# Designing a minibinder against an HMA domain

The target is an HMA (heavy-metal-associated) domain-containing protein from Actinomycetota, and the sequence used may be one domain of it.

Target sequence: MSTTTITVTGMSCDACASAVRAELTSIPGVVDVDIDLSDGKVTIGSDSPVDDETLRNAVEEAGYELAN

The binder is a helical miniprotein of 90 residues.

Starting design: SLSFPGRLLQAAREATTLEEAFNGIIRVAREDGDSEDFERIYEEYEDDPREGVEQIVMLFLDIIQNQPLSAEDRENLKEAVKALLKLIAQ

Co-folded model of the target and the binder:
């Protein structure tokens, strides 16, 4: 079980967060996605490590960007 | 001819404002004849197009996750969501 926290910029509403959650949940091995809209932090629990490029691609596919 | 998700995508892409997107998608849903969820959103949010479009995005995501769709219809609906989210961000 791995846990990763990323910060996603541009999520201004529940609909935005739901789109990000949908893309992240589609990644093989991801079992939990928790999104805190107040600071943009996304906590991802997975059965195996998910590399940073895979996370970035999923966030960008939803229309958002990872924070630096 | 375009499928229902294809017409939804077209309406989302043609819109330049949230009001245009909201009204356009409601129009497409009414023409399709299976519009109960869309009518409920319209009645609650007709004076608040931003919230209306946000609720439409939530509805589209629910359909994508929970209904049997062809690969083409699923892709069209995903593209519609992205187009609407871009308008929300403006």

The target site spans a loop (G10 to C13), the helix that follows it (D14 to E23), and the end of another helix with its adjoining loop (E61 to Y64). All structures and binding outcomes here are computer predictions, not measurements. Each step changes the binder and is compared with the best design so far, initially the starting design.

## Step 1: E54R, V57M and L61A

Problem: What happens when helix 4 takes E54R, V57M and L61A together?

Solution: The changes are predicted to diminish binding and are dropped. Originally, binder E54 rests on target C13, V57 on target A15, and L61 on target S18 and A19. The variant has no reliable placement. Reversed charge, a longer side chain or lost hydrophobic bulk could each be responsible.

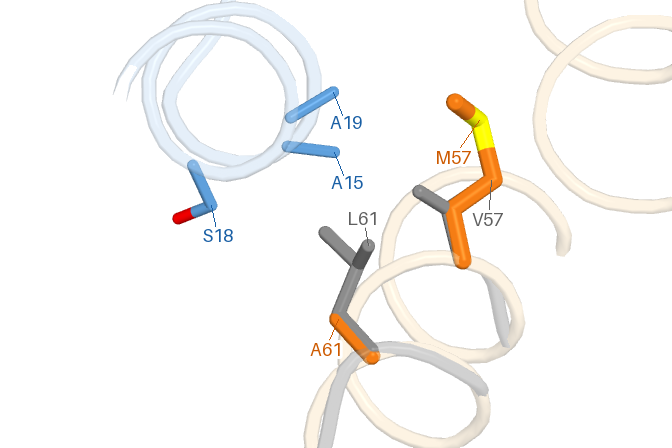
L61A and V57M overlaid on the earlier pose near target A15, S18 and A19, with old side chains gray, new ones orange and target residues blue. The close-ups each come from a single predicted structure, whose polar contacts are dashed; only those that persist from model to model count as bonds in the text.

## Step 2: K82R

Problem: How does K82R in helix 5 affect the design?

Solution: Predicted binding is essentially unchanged, so lysine stays. Both side chains form a salt bridge with target E61, and arginine adds a hydrogen bond to that residue's backbone. Either positive group seems adequate here.

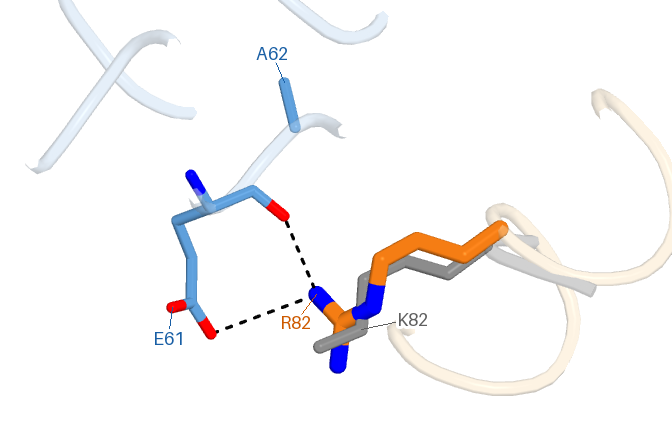
K82R beside target E61 and A62.

## Step 3: L85Y

Problem: What does L85Y do in helix 5?

Solution: The variant is far less likely to bind, by the model, and is discarded. Binder L85 nestles against target C16 and Y64, whereas tyrosine leaves the docking uncertain. Its rigid ring and polar hydroxyl probably fit poorly in a hydrophobic spot that suits leucine.

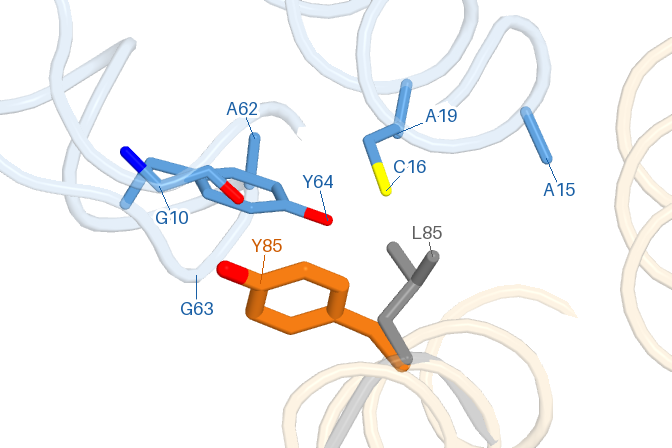
L85Y overlaid on the earlier pose near target C16, A62 and Y64.

## Step 4: E54R, M58Q and L85I

Problem: How do E54R and M58Q in helix 4 combine with L85I in helix 5?

Solution: Predicted binding falls sharply, and none is kept. The original residues cover target C13 (binder E54), A15 and S18 (M58), and C16 and Y64 (L85). No dependable complex emerges afterward. Glutamine adds polarity and isoleucine branches nearer the backbone, but their effects cannot be separated from the charge reversal.

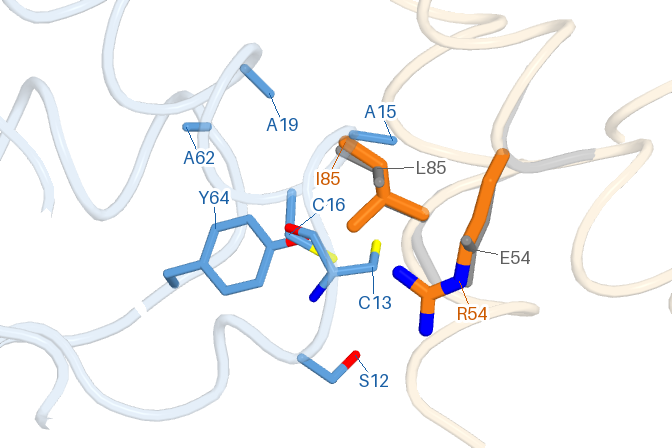
L85I and E54R overlaid on the earlier pose near target C13, C16 and Y64.

## Step 5: Q65R

Problem: What follows from Q65R in helix 4?

Solution: The model finds binding about as likely as before, and glutamine remains. Binder Q65 only grazes target A22, and arginine makes no lasting contact. The position appears too peripheral to matter much.

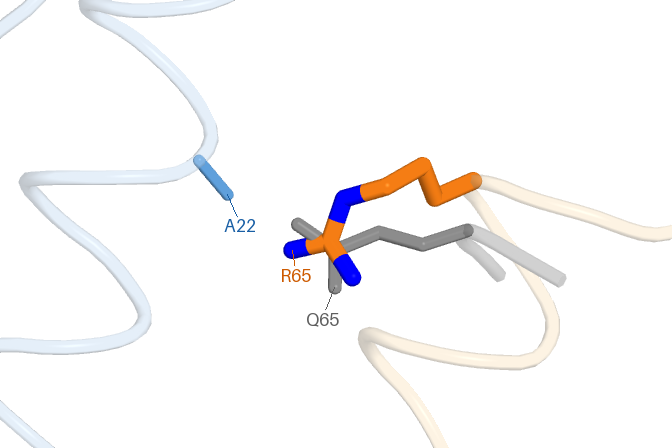
Q65R near target A22.

## Step 6: L61E and K82M

Problem: How does the design fare with L61E in helix 4 and K82M in helix 5?

Solution: The pair is predicted to diminish binding greatly and is set aside. The model cannot settle on a bound arrangement. Glutamate brings charge where binder L61 covered target S18 and A19, while methionine cannot replace binder K82's salt bridge to target E61. Either could be costly.

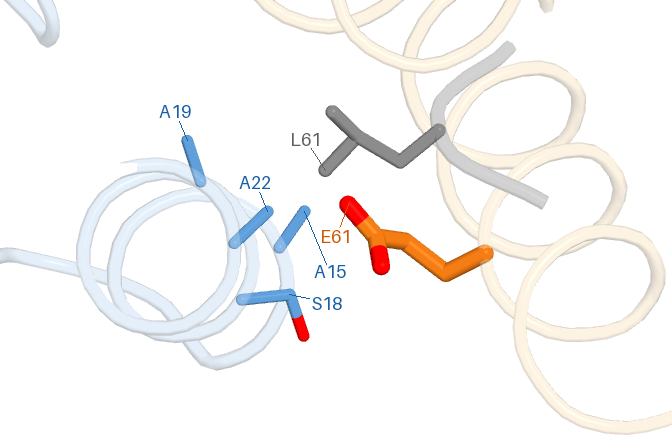
L61E near target S18, A19 and A22.

## Step 7: A89D

Problem: What is the effect of A89D at the end of helix 5?

Solution: A89D is predicted to boost binding and joins the best design so far. Alanine has no stable contact, but aspartate hydrogen-bonds to target S12 and Y64 and leans against the latter. A short carboxylate suits these hydroxyl-bearing residues and probably anchors the helix end.

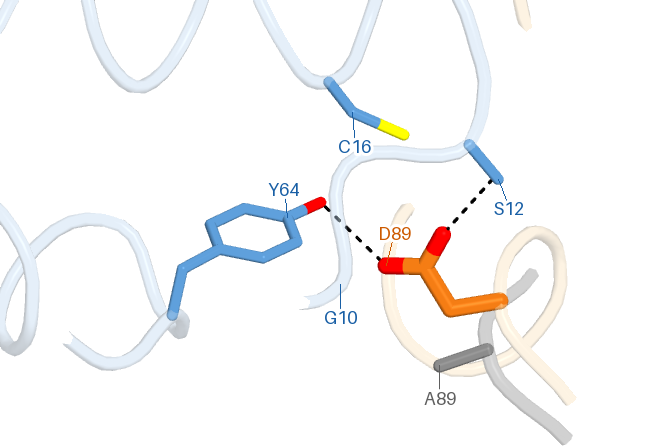
A89D with target S12, C16 and Y64.

## Step 8: E54M and K78L

Problem: What comes of pairing E54M in helix 4 with K78L in helix 5?

Solution: Binding becomes much less likely, by the model, so both are rejected. Beforehand, binder E54 lies against target C13 and A15, and binder K78 forms a salt bridge with target E23. The variant's position is unresolved. Both changes remove a charge, and leucine cannot pair with glutamate, but neither is tested alone.

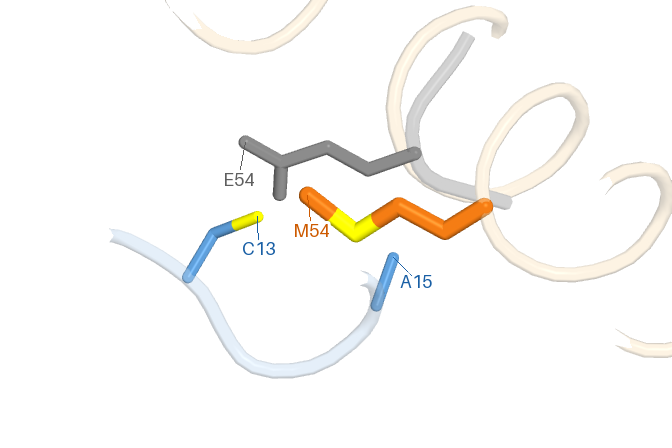
E54M near target C13 and A15.

## Step 9: L61H, K82I and L85M

Problem: What results from L61H in helix 4 with K82I and L85M in helix 5?

Solution: The model predicts a steep decline in binding, and the set is abandoned. No convincing fit is found. Histidine puts a polar ring by target S18 and A19, isoleucine forfeits the salt bridge to target E61, and methionine alters the shape facing target C16 and Y64. Any of these may contribute.

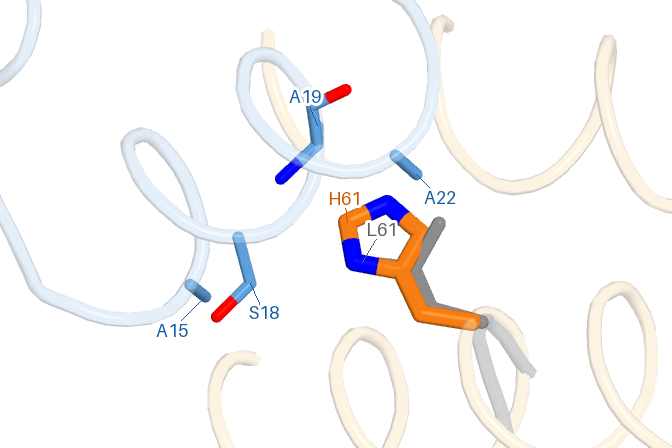
L61H overlaid on the earlier pose near target S18, A19 and A22.

## Step 10: E54F and L85M

Problem: How do E54F in helix 4 and L85M in helix 5 perform together?

Solution: They are expected to diminish binding severely and are not retained. Binder E54 had met target C13 and A15, and binder L85 target C16 and Y64, but the variant docks unreliably. Both replacements are hydrophobic, so nonpolar character alone does not seem to be enough.

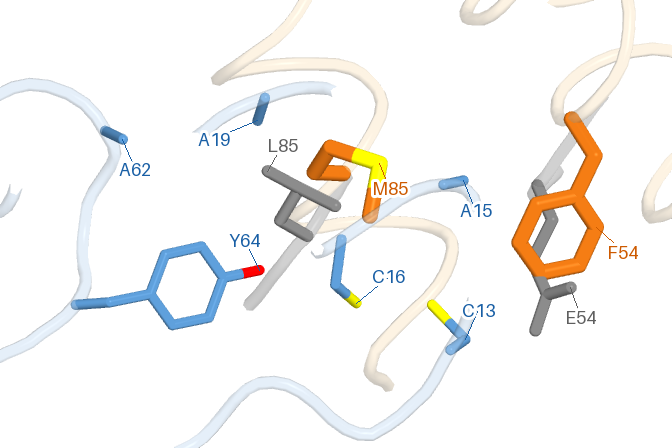
L85M and E54F near target C13, A15, C16 and Y64.

## Step 11: V81Y and D89L

Problem: What happens to the design with V81Y and D89L in helix 5?

Solution: It is less likely to bind, by the model, so neither carries forward. Binder V81 only brushes target A19, while tyrosine presses against it and hydrogen-bonds to target E23. Binder L89 contacts target C16 and Y64 but lacks aspartate's hydrogen bonds to S12 and Y64.

Elsewhere, binder K82 gains a hydrogen bond to target E61's backbone, and binder L85 reaches target A15. Losing the aspartate may outweigh these gains, although the tyrosine could also carry a cost.

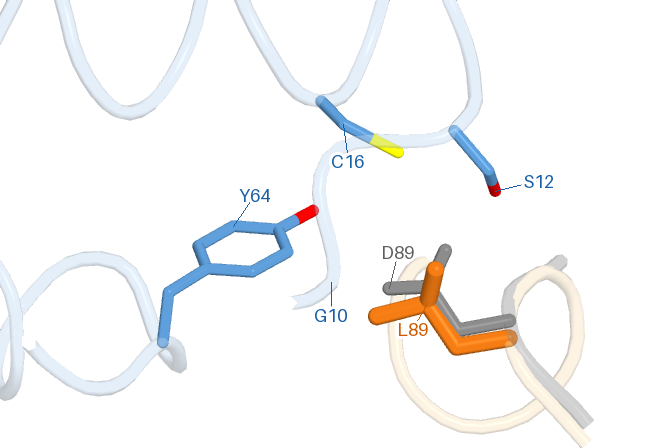
D89L with target S12, C16 and Y64.

## Step 12: V57Q

Problem: How does the interface respond to V57Q in helix 4?

Solution: A large drop in binding is predicted, and valine stays. Binder V57 sits against target A15, and with glutamine the model loses a clear binding mode. Alanine's methyl group offers an amide no hydrogen-bond partner, so a compact nonpolar neighbour probably suits it better.

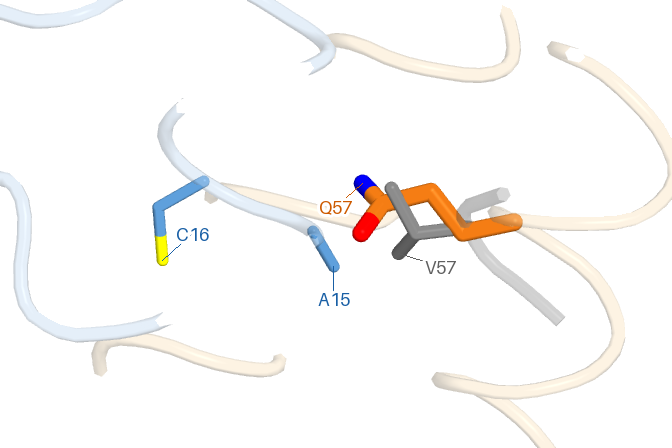
V57Q near target A15 and C16.

## Step 13: M58F

Problem: What does M58F do in helix 4?

Solution: The design is more likely to bind, by the model, and F58 is adopted. Phenylalanine keeps methionine's contacts with target A15 and S18 and extends to D14. Binder L85 also comes to rest on target A15. The broad ring plausibly covers this stretch of small side chains more fully.

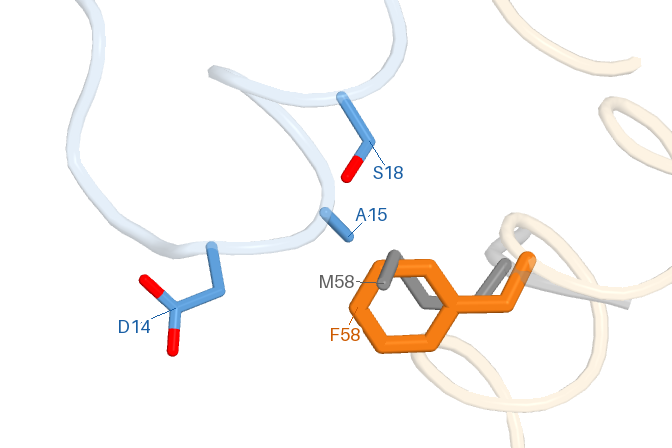
M58F against target D14, A15 and S18.

## Step 14: I25V, K82R and I88L

Problem: What is the result of I25V in helix 2 with K82R and I88L in helix 5?

Solution: Together they are predicted to boost binding, and all are carried forward. Binder position 25 has no persistent target contact before or after. Binder K82 by now simply rests on target A62, whereas arginine contacts A62 and G63, forms a salt bridge with target E61 and hydrogen-bonds to its backbone.

Binder I88 skims target S12, C13 and C16, while leucine settles on C13. Either interface change could help, but K82R alone was neutral earlier, and no single change can take the credit.

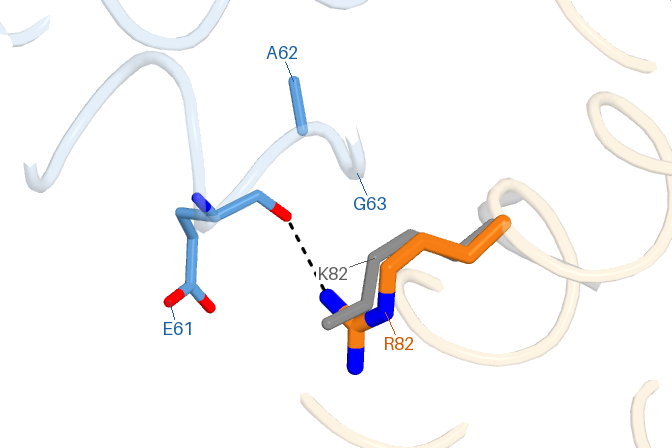
K82R with target E61, A62 and G63.

## Step 15: R82M

Problem: How does R82M in helix 5 affect the design?

Solution: Methionine is predicted to diminish binding drastically, so arginine stays. The salt bridge and backbone hydrogen bond to target E61 vanish, as does the packing on A62, leaving only glancing contact with E61 and G63. Binder E75 no longer sits near the like-charged target E61, but that evidently does not compensate. With lysine also tolerated, positive charge seems to be the key property.

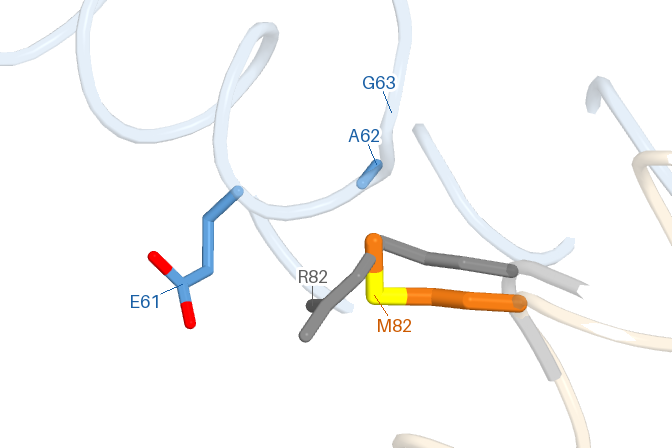
R82M beside target E61, A62 and G63.

## Step 16: L61I and V81I

Problem: What follows from L61I in helix 4 and V81I in helix 5?

Solution: The pair makes binding more likely, by the model, and enters the best design so far. Binder I61 covers target S18 and A19 as leucine did, and binder I81, like valine, only brushes A19. These unchanged contacts do not explain the gain.

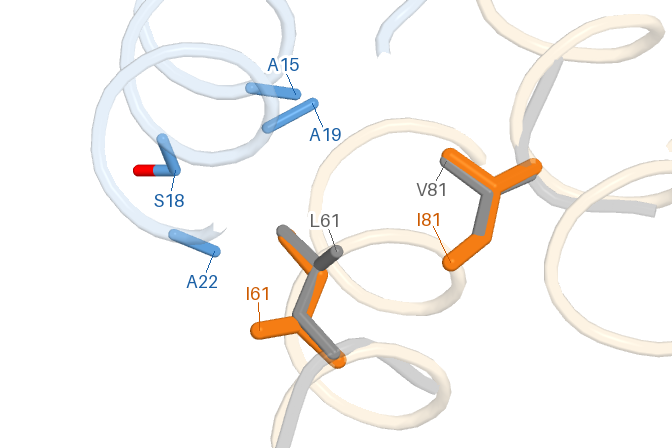
L61I and V81I near target S18, A19 and A22.

## Step 17: K78R

Problem: What is the effect of K78R in helix 5?

Solution: Predicted binding declines, and lysine is retained. Both side chains form salt bridges with target E23 and E61, and arginine also lies against E61. The contacts give no clear reason for the decline.

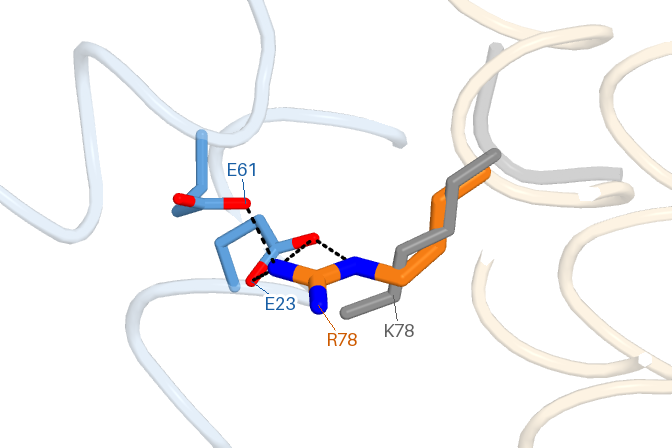
K78R with target E23 and E61.

## Step 18: L88M

Problem: How does the design fare with L88M in helix 5?

Solution: L88M is predicted to diminish binding and is not kept. Methionine touches target C13 as leucine does, but binder E54 loses its own contact with C13. The longer, more flexible side chain may disturb the packing around that cysteine.

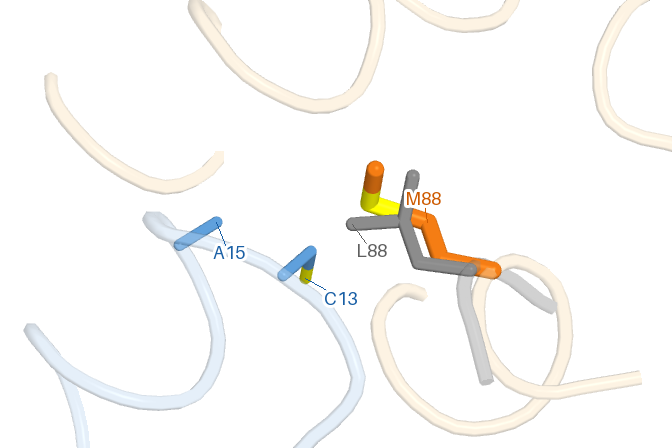
L88M near target C13 and A15.

## The resulting design

The best design overall comes from step 16 and carries I25V, M58F, L61I, V81I, K82R, I88L and A89D. By the model, it is far more likely to bind than the starting design, and its interface is predicted with confidence.

Final design: SLSFPGRLLQAAREATTLEEAFNGVIRVAREDGDSEDFERIYEEYEDDPREGVEQIVFLFIDIIQNQPLSAEDRENLKEAIRALLKLLDQ

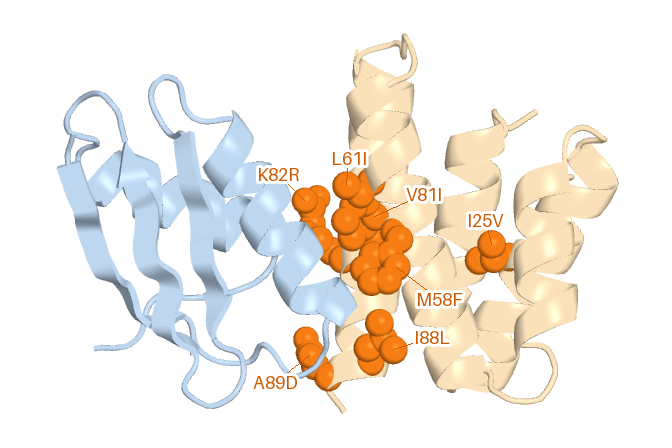
The final complex, with the target pale blue, the binder pale orange and side chains that differ from the start shown as orange spheres.

## What this target wants from a binder

The predictions favor a closely fitted hydrophobic core on binder helices 4 and 5. It has compact V57 on target A15, aromatic F58 across D14, A15 and S18, and aliphatic I61 on S18 and A19. Binder L85 meets target A15, C16 and Y64, and binder L88 meets C13.

Around that core, they favor specific polar partners. Binder K78 pairs with target E23 and E61, a positive residue at binder position 82 engages E61, and binder D89 hydrogen-bonds to target S12 and Y64. Binder E54 hydrogen-bonds to the backbone of target D14 and A15 despite D14's like charge. Every variant replacing it fares worse, though always alongside other changes.

Taken singly, the changes the predictions disfavor most are a polar amide at binder position 57, tyrosine at 85 and loss of the charge at 82. Combined changes also suggest avoiding small or polar residues at 61 and leucine at 89. Even the conservative K78R and L88M are predicted to diminish binding, so shape appears to matter alongside charge and hydrophobicity.